Designing a minibinder against eIF5A

The target is eukaryotic translation initiation factor 5A (eIF5A), a conserved protein that helps ribosomes through difficult stretches such as runs of proline.

Target sequence: MSDDEDHNRTFEQSQADGSSNYPMPISAIRKRSHVIIQGRPCKIVEINNSGTSVHLVGEDIFTGSTLSGDFQSTQSVDVPHVRRSEYQLVNIDDGFLNLMTPDGTAKDDVKVPGGELGNMIQDDFNSGKDLLITVISAMGEEQAIAGKEAPKGA

Starting binder sequence: NRRRERARREAYRAMEEEAIEMIRVLSRRIRAEKRSGRPDEAAIRRLREMIAELESLVIKYKRLQ

This is the structural model for those sequences.
């Protein structure tokens, strides 16, 4: 009997998401690269080579948690597509941000972020400021990560 | 004169506030639909299109104030 796990590094692209994870040789991974570790999109903060193995340490781009993994130096790792987008804030309701994309579509599924950032966005919005919200997305998750006042007349 | 300009700004503010209230209603309907056991994706898409038009109006009315 064979435990025939195919180590073929070819990934099938998902058309439904518009961007899919892709394989990359671990030798091409650098600090600041994005790598999926323990099923999470991470930004690499440490790379430790140990002959035939590589220890990657990354920070989850959504939770900030530190995750690590051990890999063979000859293997590929999965890299998520990470996107940053900037949207105009139109309203805050029920813990969600009502956002407008630059091409005029509504985005209704981004939560007000926790902590100080969320408080600042709420306070600035309540004061009547026009805000631009930076949203990071990967692997079907999204999070507001920054807010700033829009330039006048833009 | 200043009274006419003030009245004009207040009219646009009222229109902005009405559009925002509609966005709230429609956004809550989208969230309710998503929480159902079998969301109607066509209904959600239509609600988003209506919200996009209202968001454009909010931005416009805010700018005209």
């Amino acid at each position: 009997m064979s435990d025939d796990e195919d180590h073929n590094r070819t990934f099938e692209q998902s058309q439904a998401d518009g961007s899919s994870n892709y394989p990359m040789p671990i030798s091409a991974i650098r600090k600041r690269s994005h790598v999926i570790i323990q099923g999470r999109p991470c930004k690499i903060v440490e790379i430790n080579n140990s002959g035939t193995s590589v220890h990657l340490v990354g920070e989850d781009i959504f939770t900030g948690s530190t995750l690590s993994g051990d890999f063979q130096s000859t293997q590929s790792v999965d890299v998520p597509h990470v996107r940053r987008s900037e949207y105009q804030l139109v309203n805050i309701d029920d813990g969600f941000l009502n956002l407008m994309t630059p091409d005029g579509t509504a985005k209704d599924d981004v939560k007000v972020p926790g902590g100080e950032l969320g408080n600042m966005i709420q306070d600035d919005f309540n004061s009547g400021k026009d805000l631009l919200i930076t949203v990071i997305s990967a692997m079907g998750e999204e999070q507001a990560i920054a807010g700033k006042e829009a330039p006048k007349g833009a | 004169n200043r009274r006419r300009e003030r009245a004009r700004r207040e009219a646009y503010r009222a229109m902005e506030e009405e559009a925002i209230e509609m966005i709230r209603v429609l956004s809550r309907r989208i969230r309710a639909e998503k929480r159902s056991g079998r969301p109607d994706e066509a209904a959600i898409r239509r609600l988003r299109e209506m919200i996009a038009e209202l968001e454009s109006l909010v931005i416009k009315y805010k700018r005209l104030q």

The site consists mostly of strands. It includes nonpolar target residues (V90, F96, L99, M100, A106), polar ones (Q88, N91, N98, T105) and aspartates (D93, D94, D108, D109). The binder has 65 residues and meets the site with two helices. Its first helix places R24, R28, R31 and K34 by the aspartates, while its second lays I51, A52, E55, V58 and I59 against the strands.

All structures and effects here come from comparing computed models, and none is measured. Each variant is made from the best design so far and compared with it. Mutations are always in the binder.

1. The thing to know about E55->M is that it strengthens the predicted interaction with the target. The glutamate lies against the target's V90, M100 and A106, a nonpolar setting for a charge. Methionine keeps those contacts and also reaches N98 and L99, although the binder's S27 loses its hydrogen bond to N98. A flexible, uncharged chain probably fits this patch more closely. M55 is carried forward.

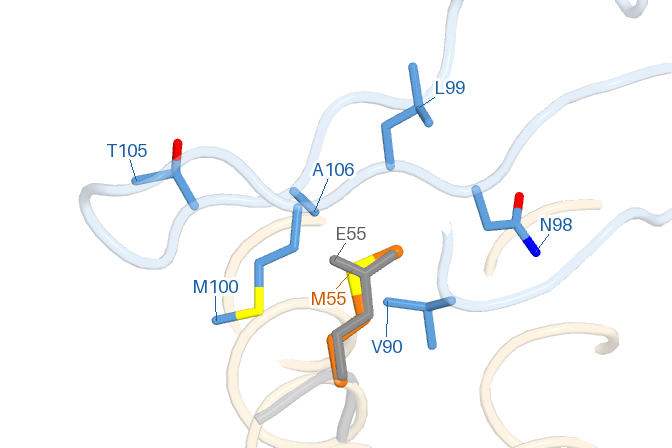
E55->M beside target V90, N98, L99, M100 and A106, with the old side chain gray, the new one orange and target residues blue. Here and below, any dashes link polar atoms that lie close in one sampled model; a bond that most other predictions lack is treated as absent in the text.

2. So, the variant with R31->Y, A52->L and R63->H versus the best design so far: it is predicted to bind far more weakly, with no reliable placement on the target. Beforehand, R31 forms salt bridges with the target's D93 and D94 and rests on F96, A52 touches T105, and R63 has no lasting contact. Lost charge at 31 or added bulk at 52 could be responsible, but the combination cannot separate them.

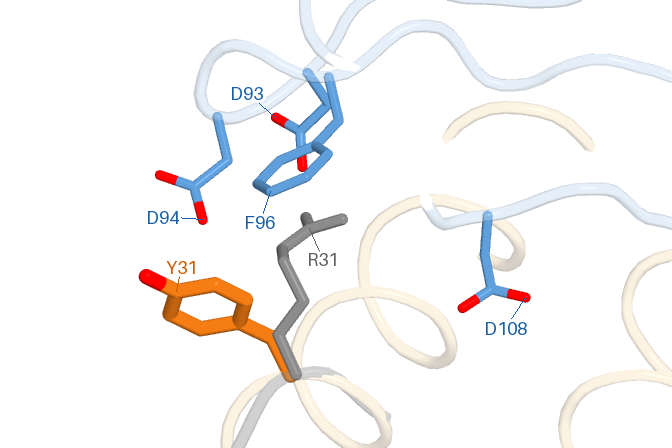
R31->Y, overlaid on the earlier design's pose, near target D93, D94, F96 and D108.

3. Together, R28->G, A52->P and K62->R seem to diminish predicted affinity sharply, leaving the binding mode uncertain. Glycine cannot make R28's salt bridge to the target's D93, and proline replaces the alanine against T105. Both residues also tend to destabilize helices. The mutation at 62, where lysine pairs with the target's D130, keeps the charge and is chemically the mildest, though none is tested alone.

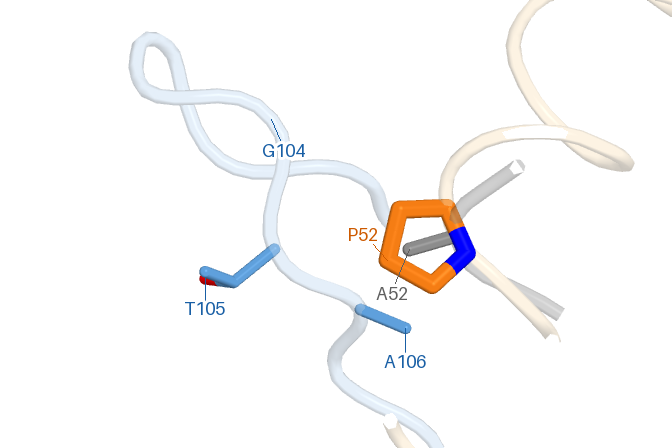
A52->P beside target G104, T105 and A106.

4. The thing to know about R28->W, A52->L and K62->L is that together they greatly weaken the modelled interaction. No dependable bound arrangement emerges. The mutations remove the positive partners of the target's D93 and D130 and put a larger side chain next to T105. Tryptophan and leucine offer nonpolar surface, but neither can replace a salt bridge. Which mutation matters most is unresolved.

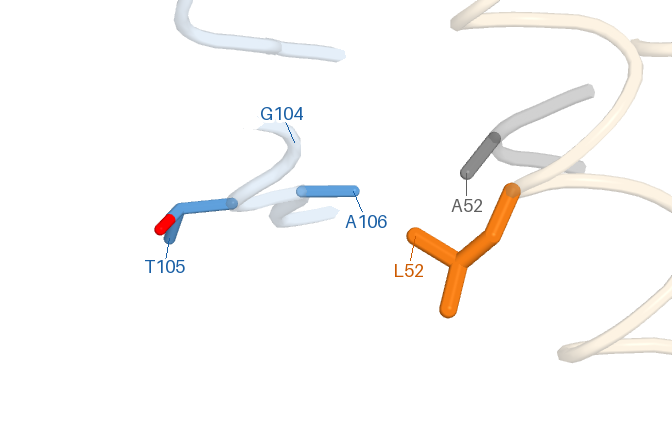
A52->L beside target G104, T105 and A106.

5. So, the A52->D variant versus the best design so far: it is expected to bind much more weakly, and its position on the target is unclear. This single mutation shows that position 52 is sensitive by itself. Alanine's methyl group sits against the target's T105, and a larger, charged group probably cannot fit there while staying hydrated. A need for a small side chain would also fit the leucine variants.

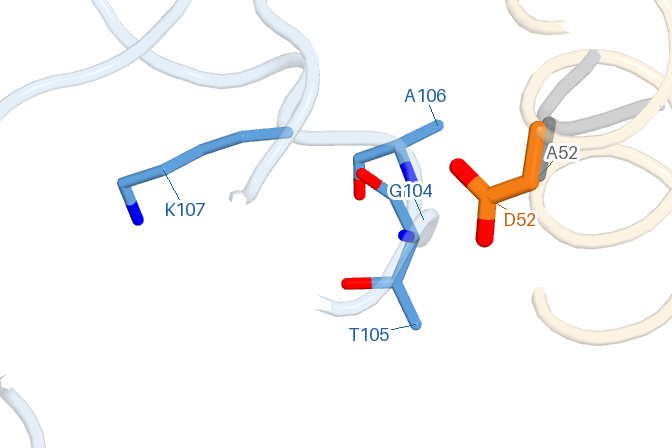
A52->D, overlaid on the earlier design's pose, near target G104, T105, A106 and K107.

6. The combination of R28->L, I51->K and M55->Q seems to cut predicted affinity heavily, and yields no trustworthy complex. Leucine cannot pair with the target's D93, lysine brings a charge to where I51 touches A106, and glutamine puts a polar amide in the patch around V90 and M100. Each is a plausible mismatch, and the loss belongs to the set.

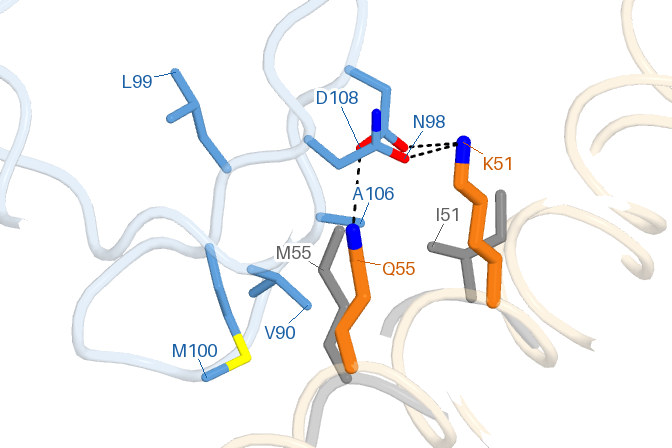
M55->Q and I51->K with target V90, N98, L99, M100, A106 and D108.

7. The thing to know about M22->Q is that it leaves the predicted interaction essentially alone. Neither side chain at this first-helix position keeps a contact with the target, so the added polarity presumably has little to disturb. The design keeps M22.

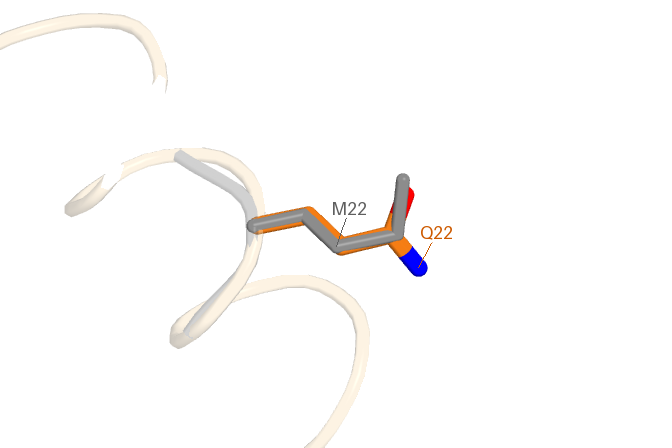
M22->Q, with no target residue near enough to be drawn.

8. So, the M55->I variant versus the best design so far: modelled binding is far weaker, with no well-defined docking. Isoleucine is hydrophobic too, but it is shorter than methionine and branches next to the backbone. It probably cannot spread across the target's V90, N98, L99, M100 and A106 in the same way. Even the starting glutamate gives a defined complex, which suggests that shape matters alongside polarity.

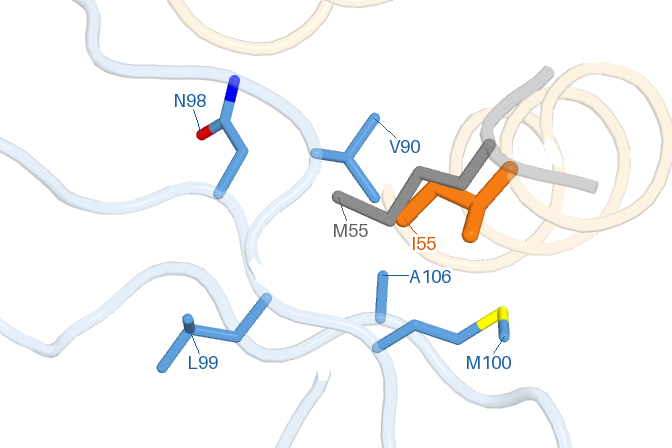
M55->I among target V90, N98, L99, M100 and A106.

9. R31->M seems to diminish predicted affinity severely, and the binder no longer has a credible placement. Methionine resembles the arginine stalk that lies against the target's F96, but lacks the charged tip that pairs with D93 and D94. Since nothing else is mutated, that tip is the likely missing ingredient.

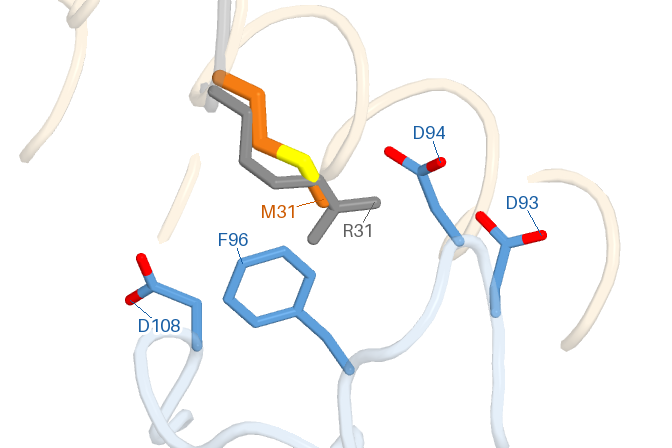
R31->M, overlaid on the earlier design's pose, near target D93, D94, F96 and D108.

10. The thing to know about R31->V is that it greatly weakens the computed interaction, again without a settled binding mode. Valine gives up both the charge that serves the target's D93 and D94 and much of the reach toward F96. Long and short nonpolar replacements fare alike, supporting the inference that this acidic spot needs a positive partner.

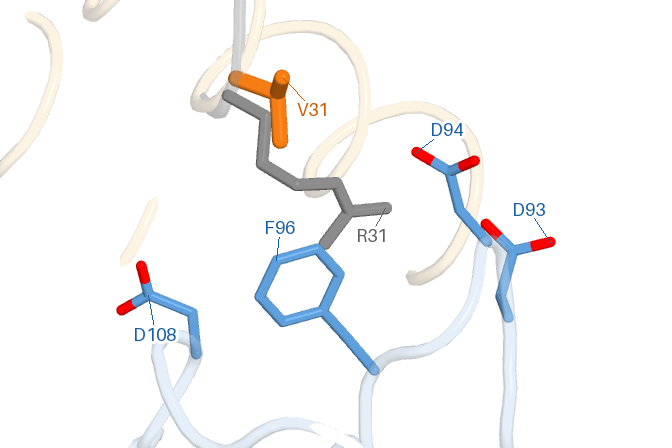
R31->V, overlaid on the earlier design's pose, near target D93, D94, F96 and D108.

11. So, the M55->K variant versus the best design so far: it is predicted to bind far less tightly, and no convincing complex forms in the model. Lysine is long and unbranched, but its charged end would be costly to bury among the target's V90, L99 and M100. Burial alone does not explain why glutamate is better tolerated, so the sign of the charge or the exact fit may also matter.

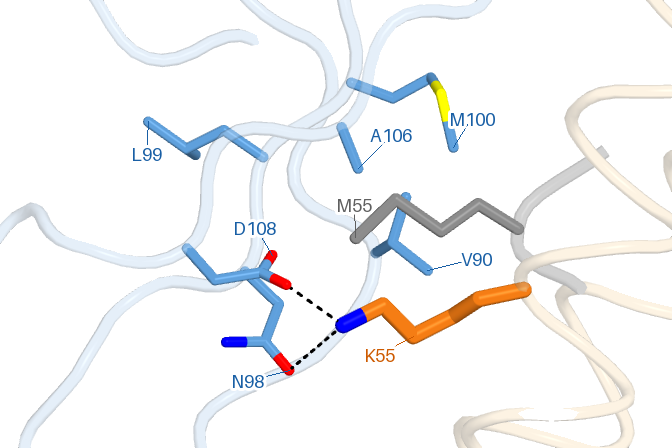
M55->K with target V90, N98, L99, M100, A106 and D108.

12. V58->Y seems to diminish predicted affinity, clearly though not drastically. Both valine and tyrosine rest against the target's V90, and the ring gains no new partner. The contacts do not explain the loss, although a compact side chain may simply fit better here. V58 stays.

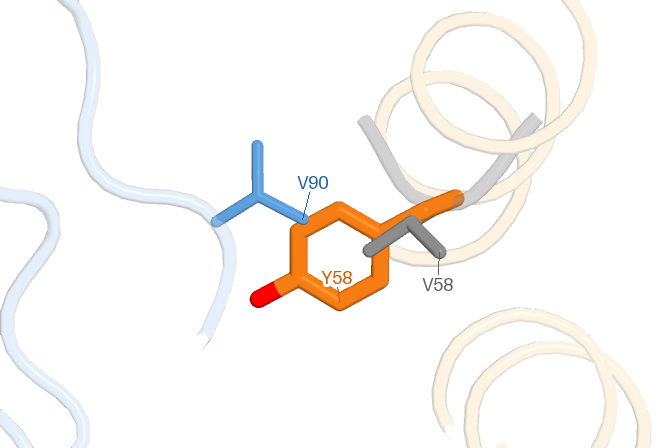
V58->Y beside target V90.

13. The thing to know about R63->M is that it leaves the modelled interaction about where it is. This position near the binder's C-terminus has no persistent target contact with either residue. Unlike R31, this arginine has no acidic partner on the target to lose. The mutation is not retained.

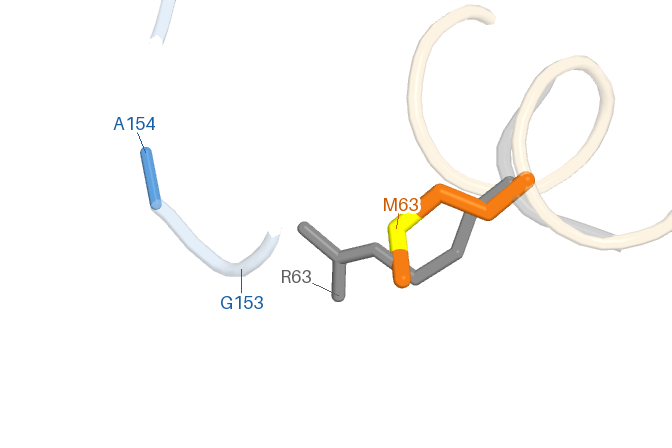
R63->M with target G153 and A154.

14. So, the variant with R24->E, I30->A and K62->R versus the best design so far: it is predicted to bind more tightly. E24 gives up arginine's salt bridge to the target's D93 and gains a hydrogen bond to N91, despite now placing like charges close together. A30 only grazes D108, which I30 lies against. R62 trades lysine's salt bridge with D130 for a hydrogen bond to the backbone of V90. Neighbouring binder residues also change partners. R31 releases D93, keeps its salt bridge to D94 and hydrogen-bonds to the backbone of D108, while K34 switches from D108 to D109. The smaller alanine may make room for this rearrangement, but no mutation can be credited individually. All three are carried forward.

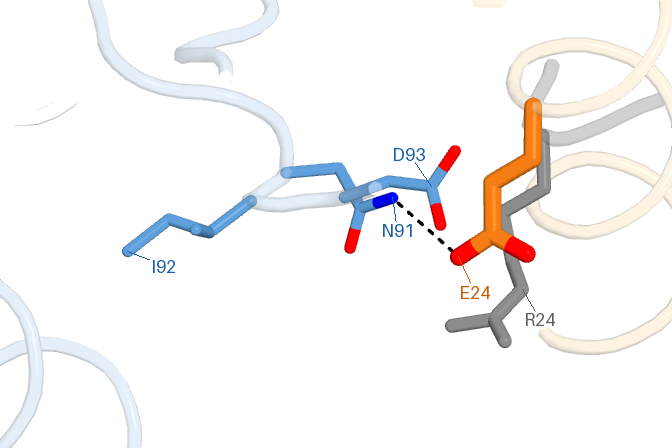
R24->E beside target N91, I92 and D93.

15. I51->R seems to lower predicted affinity by a large margin. The arginine gains a salt bridge to the target's D108 but abandons isoleucine's contact with A106. On the binder's first helix, I20 leaves N91, I23 leaves N98, and R31 loses its hydrogen bond to the D108 backbone while regaining D93. The new charge pairs apparently do not repay the disturbed packing, so I51 stays.

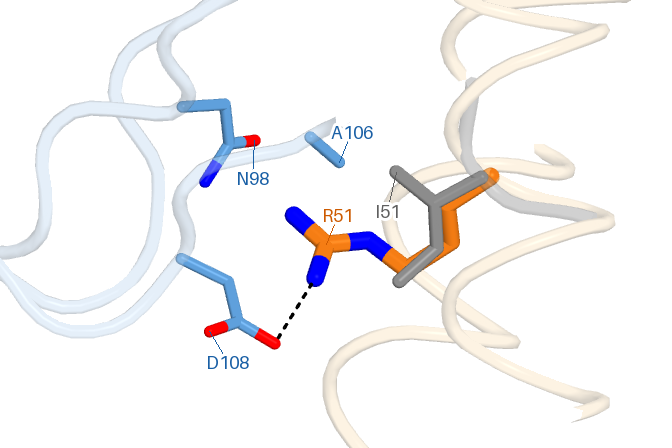
I51->R with target N98, A106 and D108.

16. The thing to know about R28->A, R48->K and R62->V is that together they weaken the predicted interaction substantially. A28 loses the salt bridge to the target's D93, and V62 loses the hydrogen bond to V90's backbone. K48 stays positive, yet merely brushes A106 and D108, whereas the longer arginine bridges D108 and D109. The binder's R31 also loses its salt bridge to D94, while I59 gains contact with V90. The combined loss of polar anchors probably explains the result.

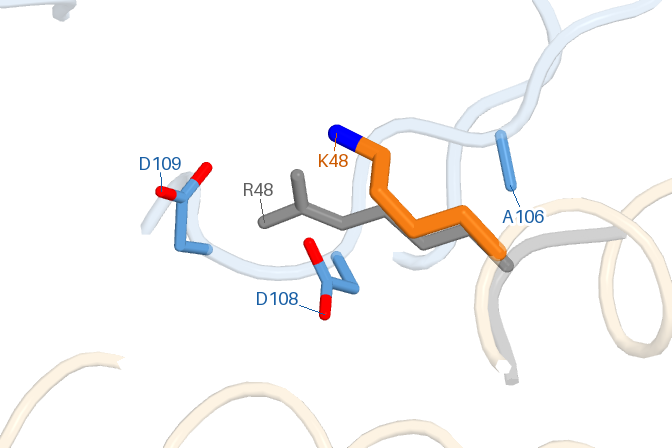
R48->K with target A106, D108 and D109.

17. So, the variant with E24->K, R28->E and A52->L versus the best design so far: expected binding is far weaker, and its placement is unreliable. Lysine replaces the glutamate that hydrogen-bonds to the target's N91, E28 turns an attraction to D93 into a likely repulsion, and leucine adds bulk at T105. The other mutations could be enough to explain the loss, so this says little about lysine at 24.

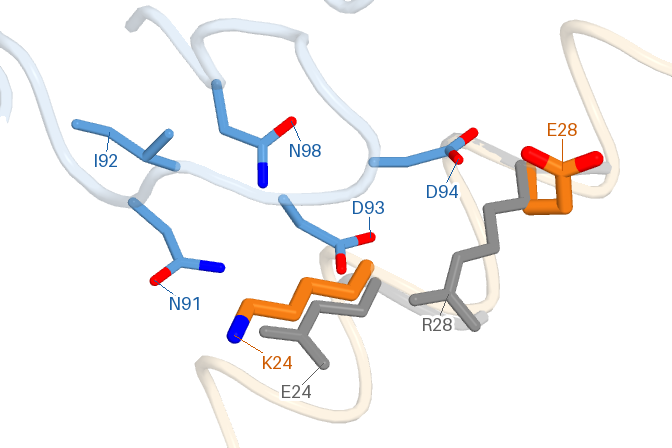
E24->K and R28->E, overlaid on the earlier design's pose, near target N91, D93 and D94.

18. Together, A14->Q, I20->V and K60->L seem to leave predicted affinity intact. Positions 14 and 60 make no consistent target contact before or after. The shorter V20 only skims the target's N91, against which I20 rests, suggesting that this contact contributes little. These mutations are not kept.

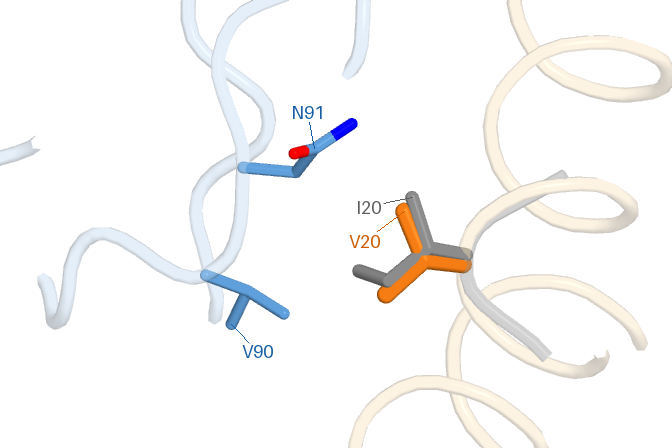
I20->V beside target V90 and N91.

19. The thing to know about R31->Q, R48->T and I59->V is that together they greatly weaken the modelled interaction. Q31 keeps the contact with the target's F96 and the hydrogen bond to D108's backbone, but loses the salt bridge to D94. T48 touches A106 instead of pairing with D108 and D109, while V59 still meets Q88. The binder's K34 gains a salt bridge to D108, and I23 leaves N98. Losing both arginines is the likeliest cause, though their shares are unknown.

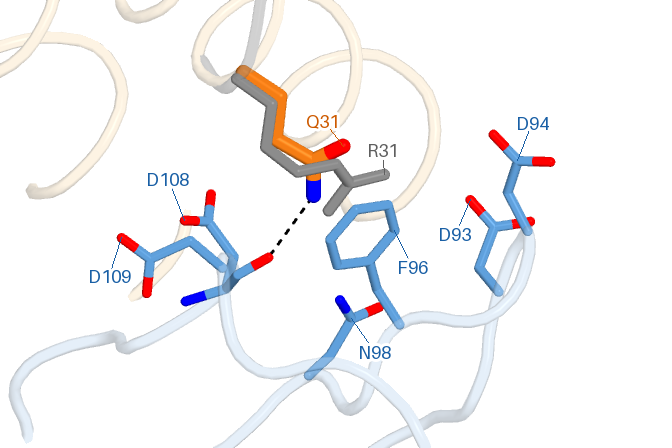
R31->Q with target D93, D94, F96, D108 and D109.

The best design overall is variant 14, which carries R24->E, I30->A, E55->M and K62->R. It is predicted to bind far better than the starting design, and its interface is modelled with confidence.

Final binder sequence: NRRRERARREAYRAMEEEAIEMIEVLSRRARAEKRSGRPDEAAIRRLREMIAELMSLVIKYRRLQ

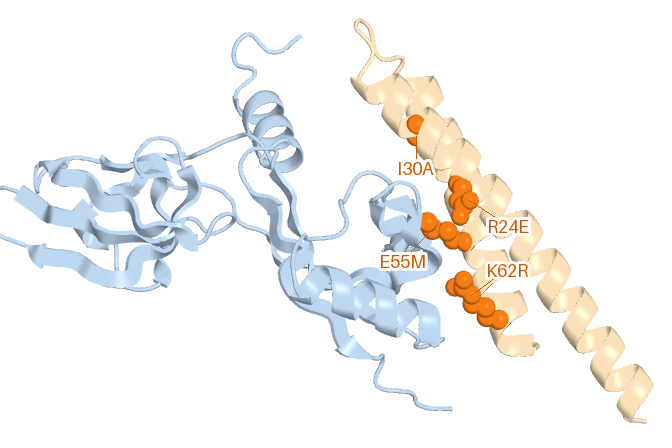
The final complex, with the target pale blue, the binder pale orange and side chains that differ from the start as orange spheres.

The predictions favor a binder that fits closely against this target's strands and offers arginines to its aspartates. On the second helix, they favor methionine at 55 for the patch around the target's V90, L99 and M100, a small alanine at 52 against T105, isoleucine at 51 against A106 and a compact valine at 58 against V90. Single mutations argue against isoleucine or lysine at 55, aspartate at 52, arginine at 51 and tyrosine at 58.

Among the charged positions, the evidence is strongest for the binder's R31, which pairs with the target's D94, lies on F96 and reaches D108's backbone. Nonpolar replacements there are strongly disfavored. The predictions also favor keeping R28 for D93 and R48 for D108 and D109, though these are only mutated in combinations. E24, A30 and R62 are favored as a set, with hydrogen bonds from E24 to N91 and from R62 to V90's backbone. Binder positions 14, 20, 22, 60 and 63 appear tolerant of the mutations tried. The main things to avoid, by these predictions, are stripping arginines from the acidic patch and adding bulk or charge where the second helix meets the strands.